The starting design was an antibody Fv with no settled place on its target, the ribonuclease VapC from Pseudomonadota: the prediction could not dock it with any confidence. All structures and binding changes here were computed rather than measured, and reflect how a structure prediction model judged each variant's interface.

Target sequence: MPSLDTNVLVRWLVADDATQADRVLALLAQAQRRGEPLWVPVTVVLELEWVLRSRYGYRRAQILMALDALLQTRELAWQHEAAVEEALWRCRRDEAPDFADCLHLALAAQAGQTPWWTFDRRAARADPARWLAAPSTDDA

Starting design: VH: QVQLVQSGAEVKKPGASVKVSCKAFGYNNTFYFIHWVRQAPGQGLEWVGWIFISTGKTNYAQKFQGRVTMTRDTSISTAYMELSRLRSDDTAVYYCARSLLLQLELDIWGQGTMVTVSS VL: DIQMTQSPSSVSASVGDRVTIACRASESIDNDLNWYQQRPGKAPQLLIYAASTLQSGVPSRFSGSGSGTDFTLTINSLQPEDFATYYCQQGYTYPFTFGGGTKLEIK

Binder residues carry H: for the heavy chain or L: for the light chain, and unprefixed residues belong to the target. Numbering runs sequentially along each chain.

The H:F33W+H:L102F variant was built from the start, and it was the weaker predicted binder. The edits enlarged side chains in CDR-H1 and CDR-H3. Neither design docked reliably, so contacts could not explain the drop, and the start remained the running best.

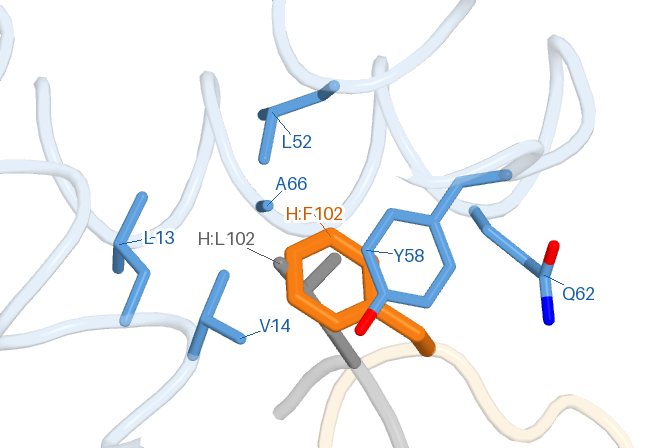
H:L102F near target L13, V14, L52, Y58, Q62 and A66, with the old side chain gray, the new one orange and target residues blue. Here and below, any dashes link polar atoms that lie close in one sampled model; only those that persist from model to model count as bonds in the text.

With H:N29Y+L:G91D, predicted binding improved, and the pair was carried forward. The Fv now had a defined pose. H:Y29 in CDR-H1 made no consistent target contact, while L:D91 in CDR-L3 only grazed Q62. These contacts did little to explain the gain, and neither edit could be credited alone.

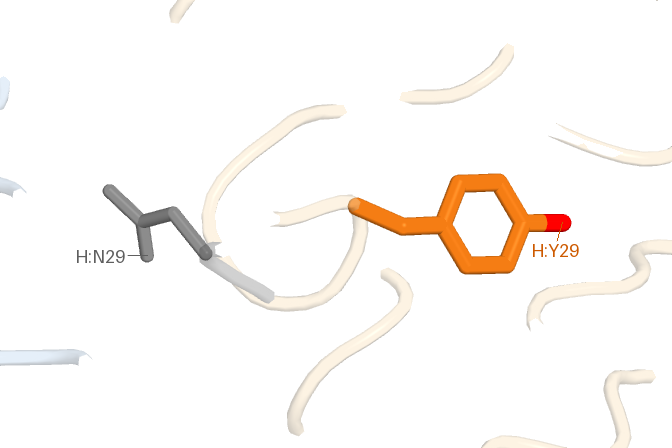
H:N29Y, with the old binder laid onto the new pose and no target residue close enough to draw.

The double mutant H:F31M+L:Y92E left modelled binding about the same. In CDR-H1, H:F31 had made a backbone hydrogen bond to W12 and lain against W12, L28, A29, Q32 and E75. In a shifted pose, methionine met W12, A69 and L70. In CDR-L3, glutamate replaced the tyrosine's packing and backbone hydrogen bond to R59 with a salt bridge. Gains and losses may have cancelled, and neither edit was kept.

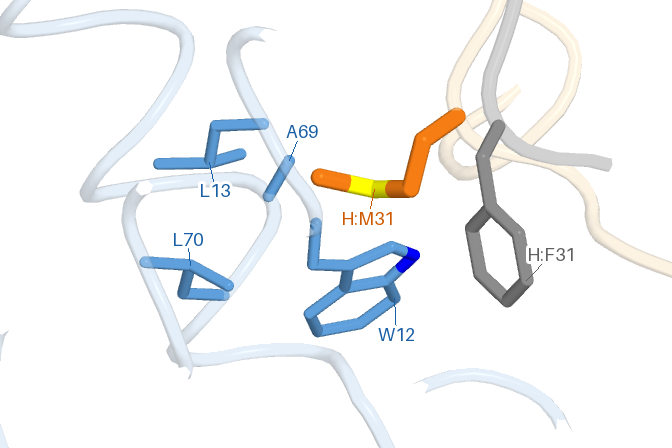
H:F31M beside target W12, L13, A69 and L70, with the old binder laid onto the new pose.

Built from the running best, L:D32Y was predicted to be neither stronger nor weaker. This CDR-L1 position gave up its salt bridge with R59, instead resting against Y58 and hydrogen bonding to the backbone of Y56. The trade appeared even, and the aspartate stayed.

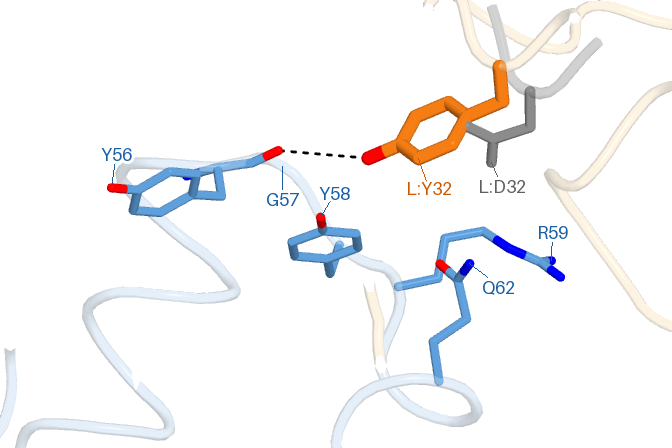
L:D32Y with target Y56, G57, Y58, R59 and Q62.

With H:L102T, computed binding deteriorated sharply. The CDR-H3 leucine had nestled among target L13, L52, Y58, Q62 and A66, with a hydrogen bond joining its backbone to that of L13. With threonine, the Fv could no longer be placed reliably. The shorter, more polar side chain probably could not fill this largely hydrophobic pocket.

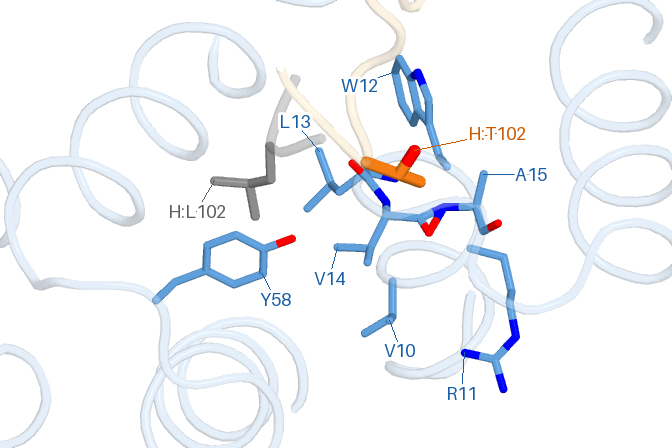
H:L102T laid onto the earlier design's pose, near target W12, L13, V14, A15 and Y58.

The edit H:F52L enhanced predicted binding and joined the running best. In CDR-H2, phenylalanine had leaned on W12 and A69, whereas leucine sat against M65. The pose shifted too: CDR-H1 lost hydrogen bonds to Q32, H:Y29 reached A15, and H:T30 took over from H:F31 in hydrogen bonding to W12. A smaller but still hydrophobic side chain may have let the Fv settle more comfortably.

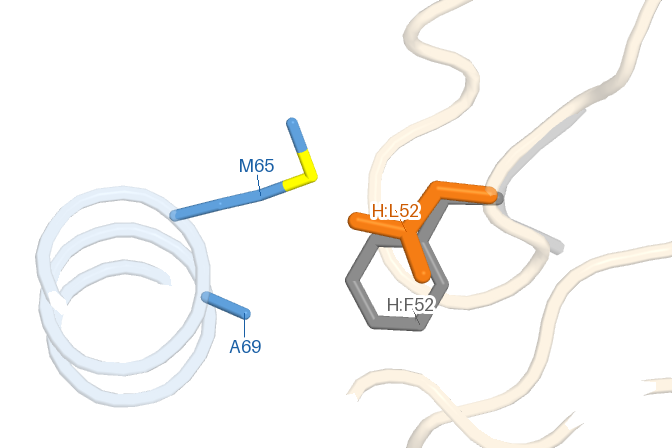
H:F52L beside target M65 and A69, with the old binder laid onto the new pose.

The H:L52D variant, made from that design, was a far weaker binder in the prediction. Aspartate only brushed M65 and A69, while H:Y29 moved from A15 toward L28 and Q32. A short, charged side chain was probably a poor partner for the greasy methionine that leucine had covered.

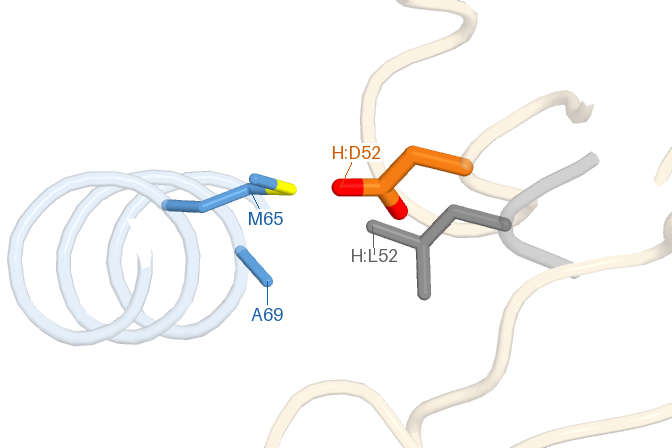
H:L52D with target M65 and A69.

With H:F31Y, modelled binding fell below the running best. The ring kept its contacts with W12, L13, A69 and L70 and added a hydrogen bond to T73, but H:Y29 lost A15 and H:T30 lost W12. Accommodating a hydroxyl at this nonpolar patch may have cost more than the new bond returned.

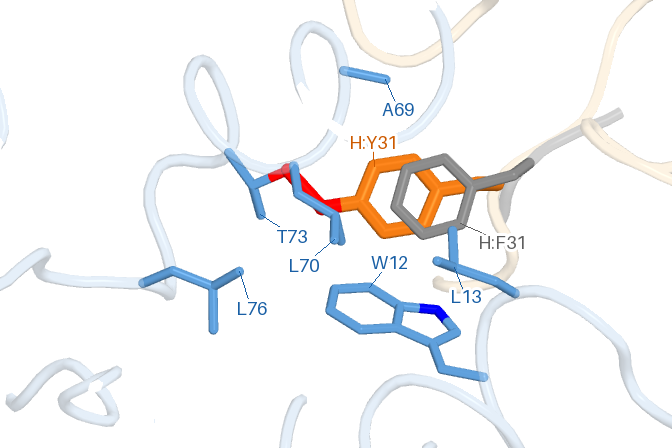
H:F31Y among target W12, L13, A69, L70, T73 and L76.

The double mutant H:Y29F+H:L100Y showed diminished predicted binding. H:Y29 had touched A15 and A21, but phenylalanine found no lasting partner. In CDR-H3, H:Y100 pressed against A15, where leucine had only skimmed V14 and A15. The pose shifted and H:F31 lost L13, though the trial could not show which edit was responsible.

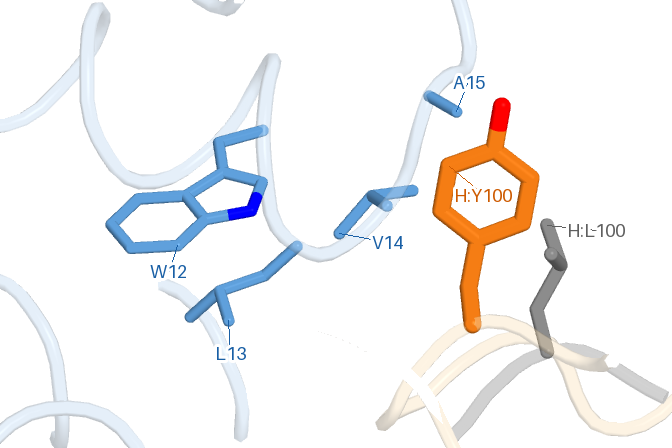
H:L100Y near target W12, L13, V14 and A15.

The L:Y92F variant was expected to bind about as well as the running best. Tyrosine had lain against R59 and made a backbone hydrogen bond to it, while phenylalanine hardly reached it. That contact seemed to matter little, and the edit was not kept.

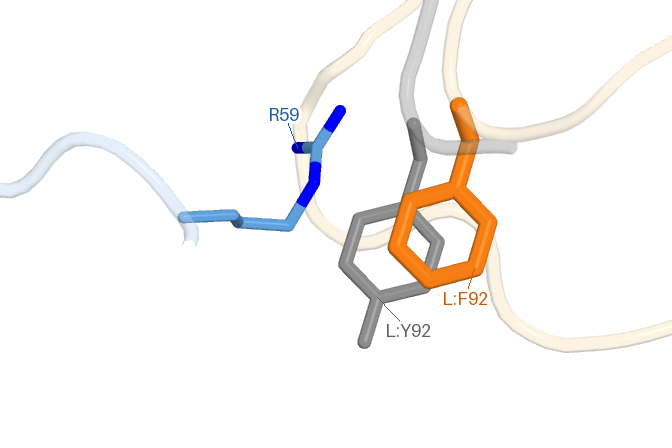
L:Y92F beside target R59.

With H:Y29S, predicted binding deteriorated. Serine gave up the tyrosine's packing against A15 and A21 for glancing contact with W12 and L25, and neighbouring H:T30 let go of W12. A small side chain may have supported this part of CDR-H1 less well.

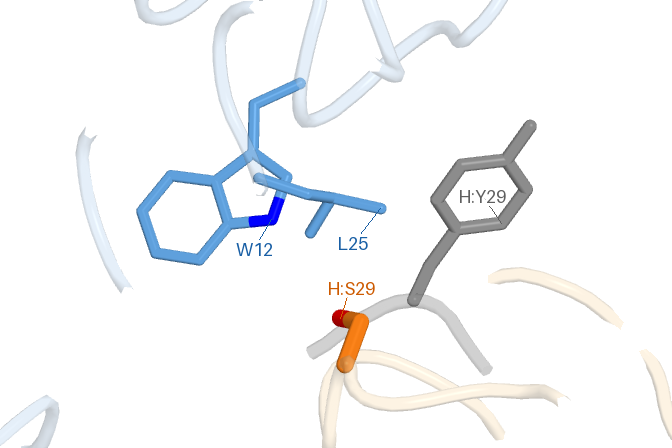
H:Y29S near target W12 and L25, with the old binder laid onto the new pose.

The edit H:L102D greatly diminished computed binding. Leucine had still occupied the pocket lined by target L13, L52, Y58, Q62 and A66, and aspartate left no dependable pose. Burying a charge is costly, and together with the threonine result this suggested that the pocket needed a nonpolar occupant.

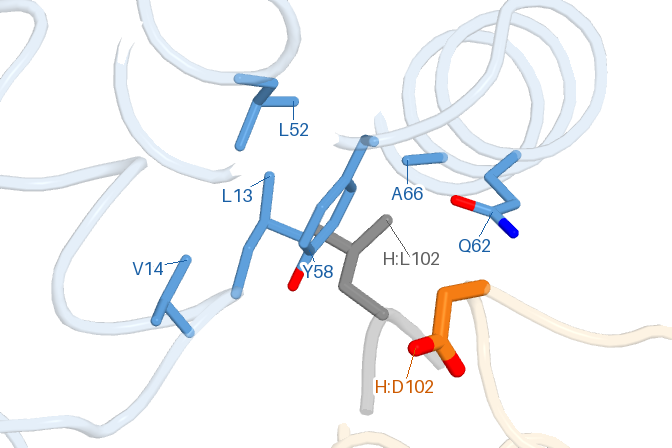
H:L102D with target L13, V14, L52, Y58, Q62 and A66.

Built from the running best, H:L101Y was much the weaker predicted binder. This CDR-H3 leucine had rested on A66, and with tyrosine the docking became uncertain. Alanine lets a partner come very close to a helix, which may have left no room for a long, rigid ring.

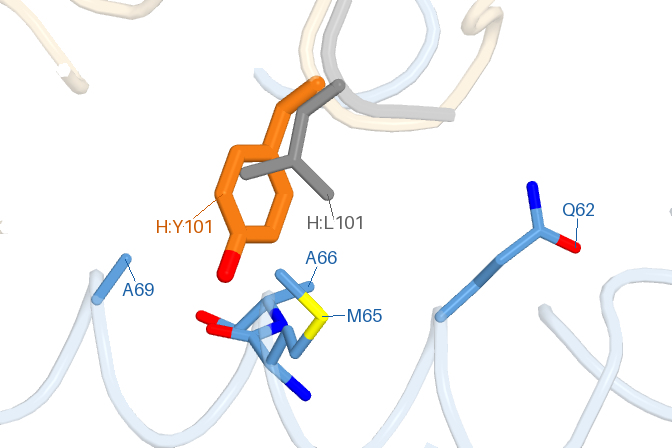
H:L101Y near target Q62, M65, A66 and A69.

With H:L52G, modelled binding dropped steeply. Glycine removed the side chain that had covered M65, and the Fv lost its defined placement. Lost hydrophobic packing was a plausible cause, as with aspartate, although a floppier CDR-H2 could also have contributed.

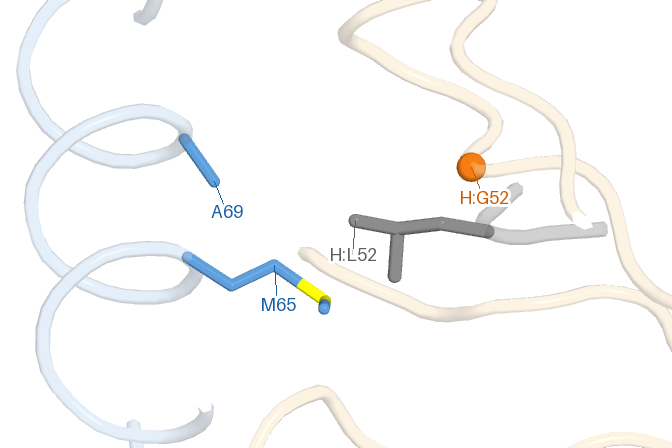
H:L52G beside target M65 and A69.

The mutant H:Y29W showed enhanced predicted binding and became the running best. Tryptophan lost the tyrosine's contacts with A15 and A21 and made no steady ones of its own. Elsewhere, H:L100 gained packing with V14, H:L101 with M65 and H:L102 with I63, while the hydrogen bonds from H:T30 to W12 and L:Y92 to R59 disappeared. The benefit was probably indirect, perhaps through a snugger seat for CDR-H3.

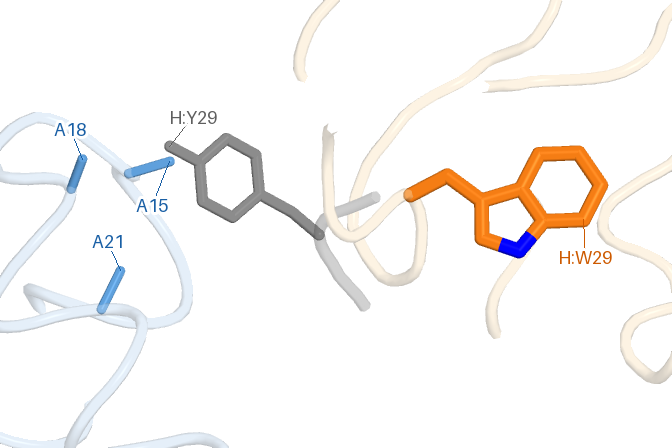
H:Y29W with target A15, A18 and A21.

The H:L101W+H:L104Y variant, built on that design, was predicted to bind far more weakly. H:L101 had covered M65 and A66 and made a backbone hydrogen bond to Q62, which H:L104 also touched. With both CDR-H3 leucines turned into aromatics, no convincing pose remained. Crowding was a likely reason, but the two edits were not tested separately.

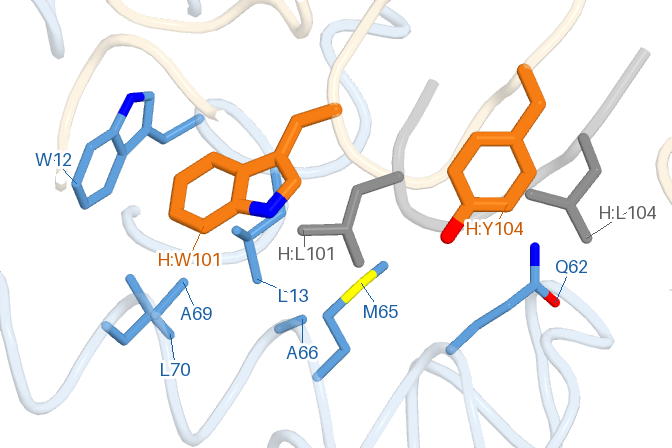
H:L101W+H:L104Y near target W12, L13, Q62, M65, A66, A69 and L70.

The best design overall carried H:N29W+H:F52L+L:G91D relative to the start. It had a confidently modelled interface and far better predicted binding than the starting Fv.

Final design: VH: QVQLVQSGAEVKKPGASVKVSCKAFGYNWTFYFIHWVRQAPGQGLEWVGWILISTGKTNYAQKFQGRVTMTRDTSISTAYMELSRLRSDDTAVYYCARSLLLQLELDIWGQGTMVTVSS VL: DIQMTQSPSSVSASVGDRVTIACRASESIDNDLNWYQQRPGKAPQLLIYAASTLQSGVPSRFSGSGSGTDFTLTINSLQPEDFATYYCQQDYTYPFTFGGGTKLEIK

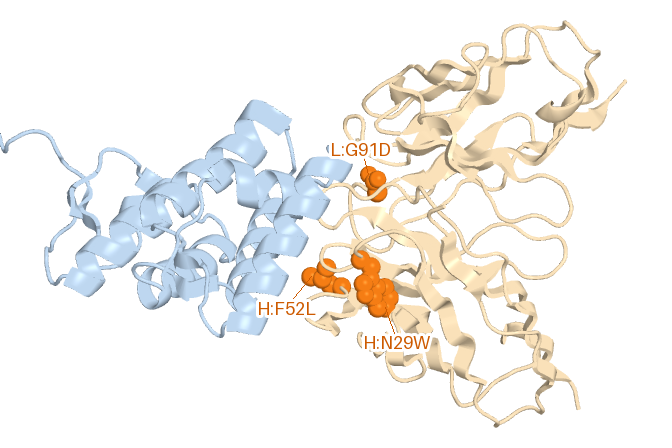
The whole final complex, with the target pale blue, the binder pale orange and the side chains that differ from the start as orange spheres.

Against this target, the predictions favored a close hydrophobic fit to a mostly helical surface. At its centre, H:L102 sat among target L13, L52, Y58, Q62, I63 and A66, and H:L101 lay across M65 and A66. Leucine was the best residue tried at both positions, and also at H:52, where it joined H:F33 and H:W50 around M65. The patch formed by W12, L13, A69 and L70 suited a nonpolar side chain at H:31, with phenylalanine ahead of tyrosine. Tryptophan was favored at H:29 despite having no steady target contact.

At the polar edge, L:D32 and L:D91 both formed salt bridges with R59, though tyrosine at L:32 and phenylalanine at L:92 were tolerated. The heavy chain was less forgiving. There, the predictions argued against polar or charged side chains at H:102, aspartate or glycine at H:52, serine at H:29, and bulky aromatics in place of the CDR-H3 leucines, most clearly at H:101.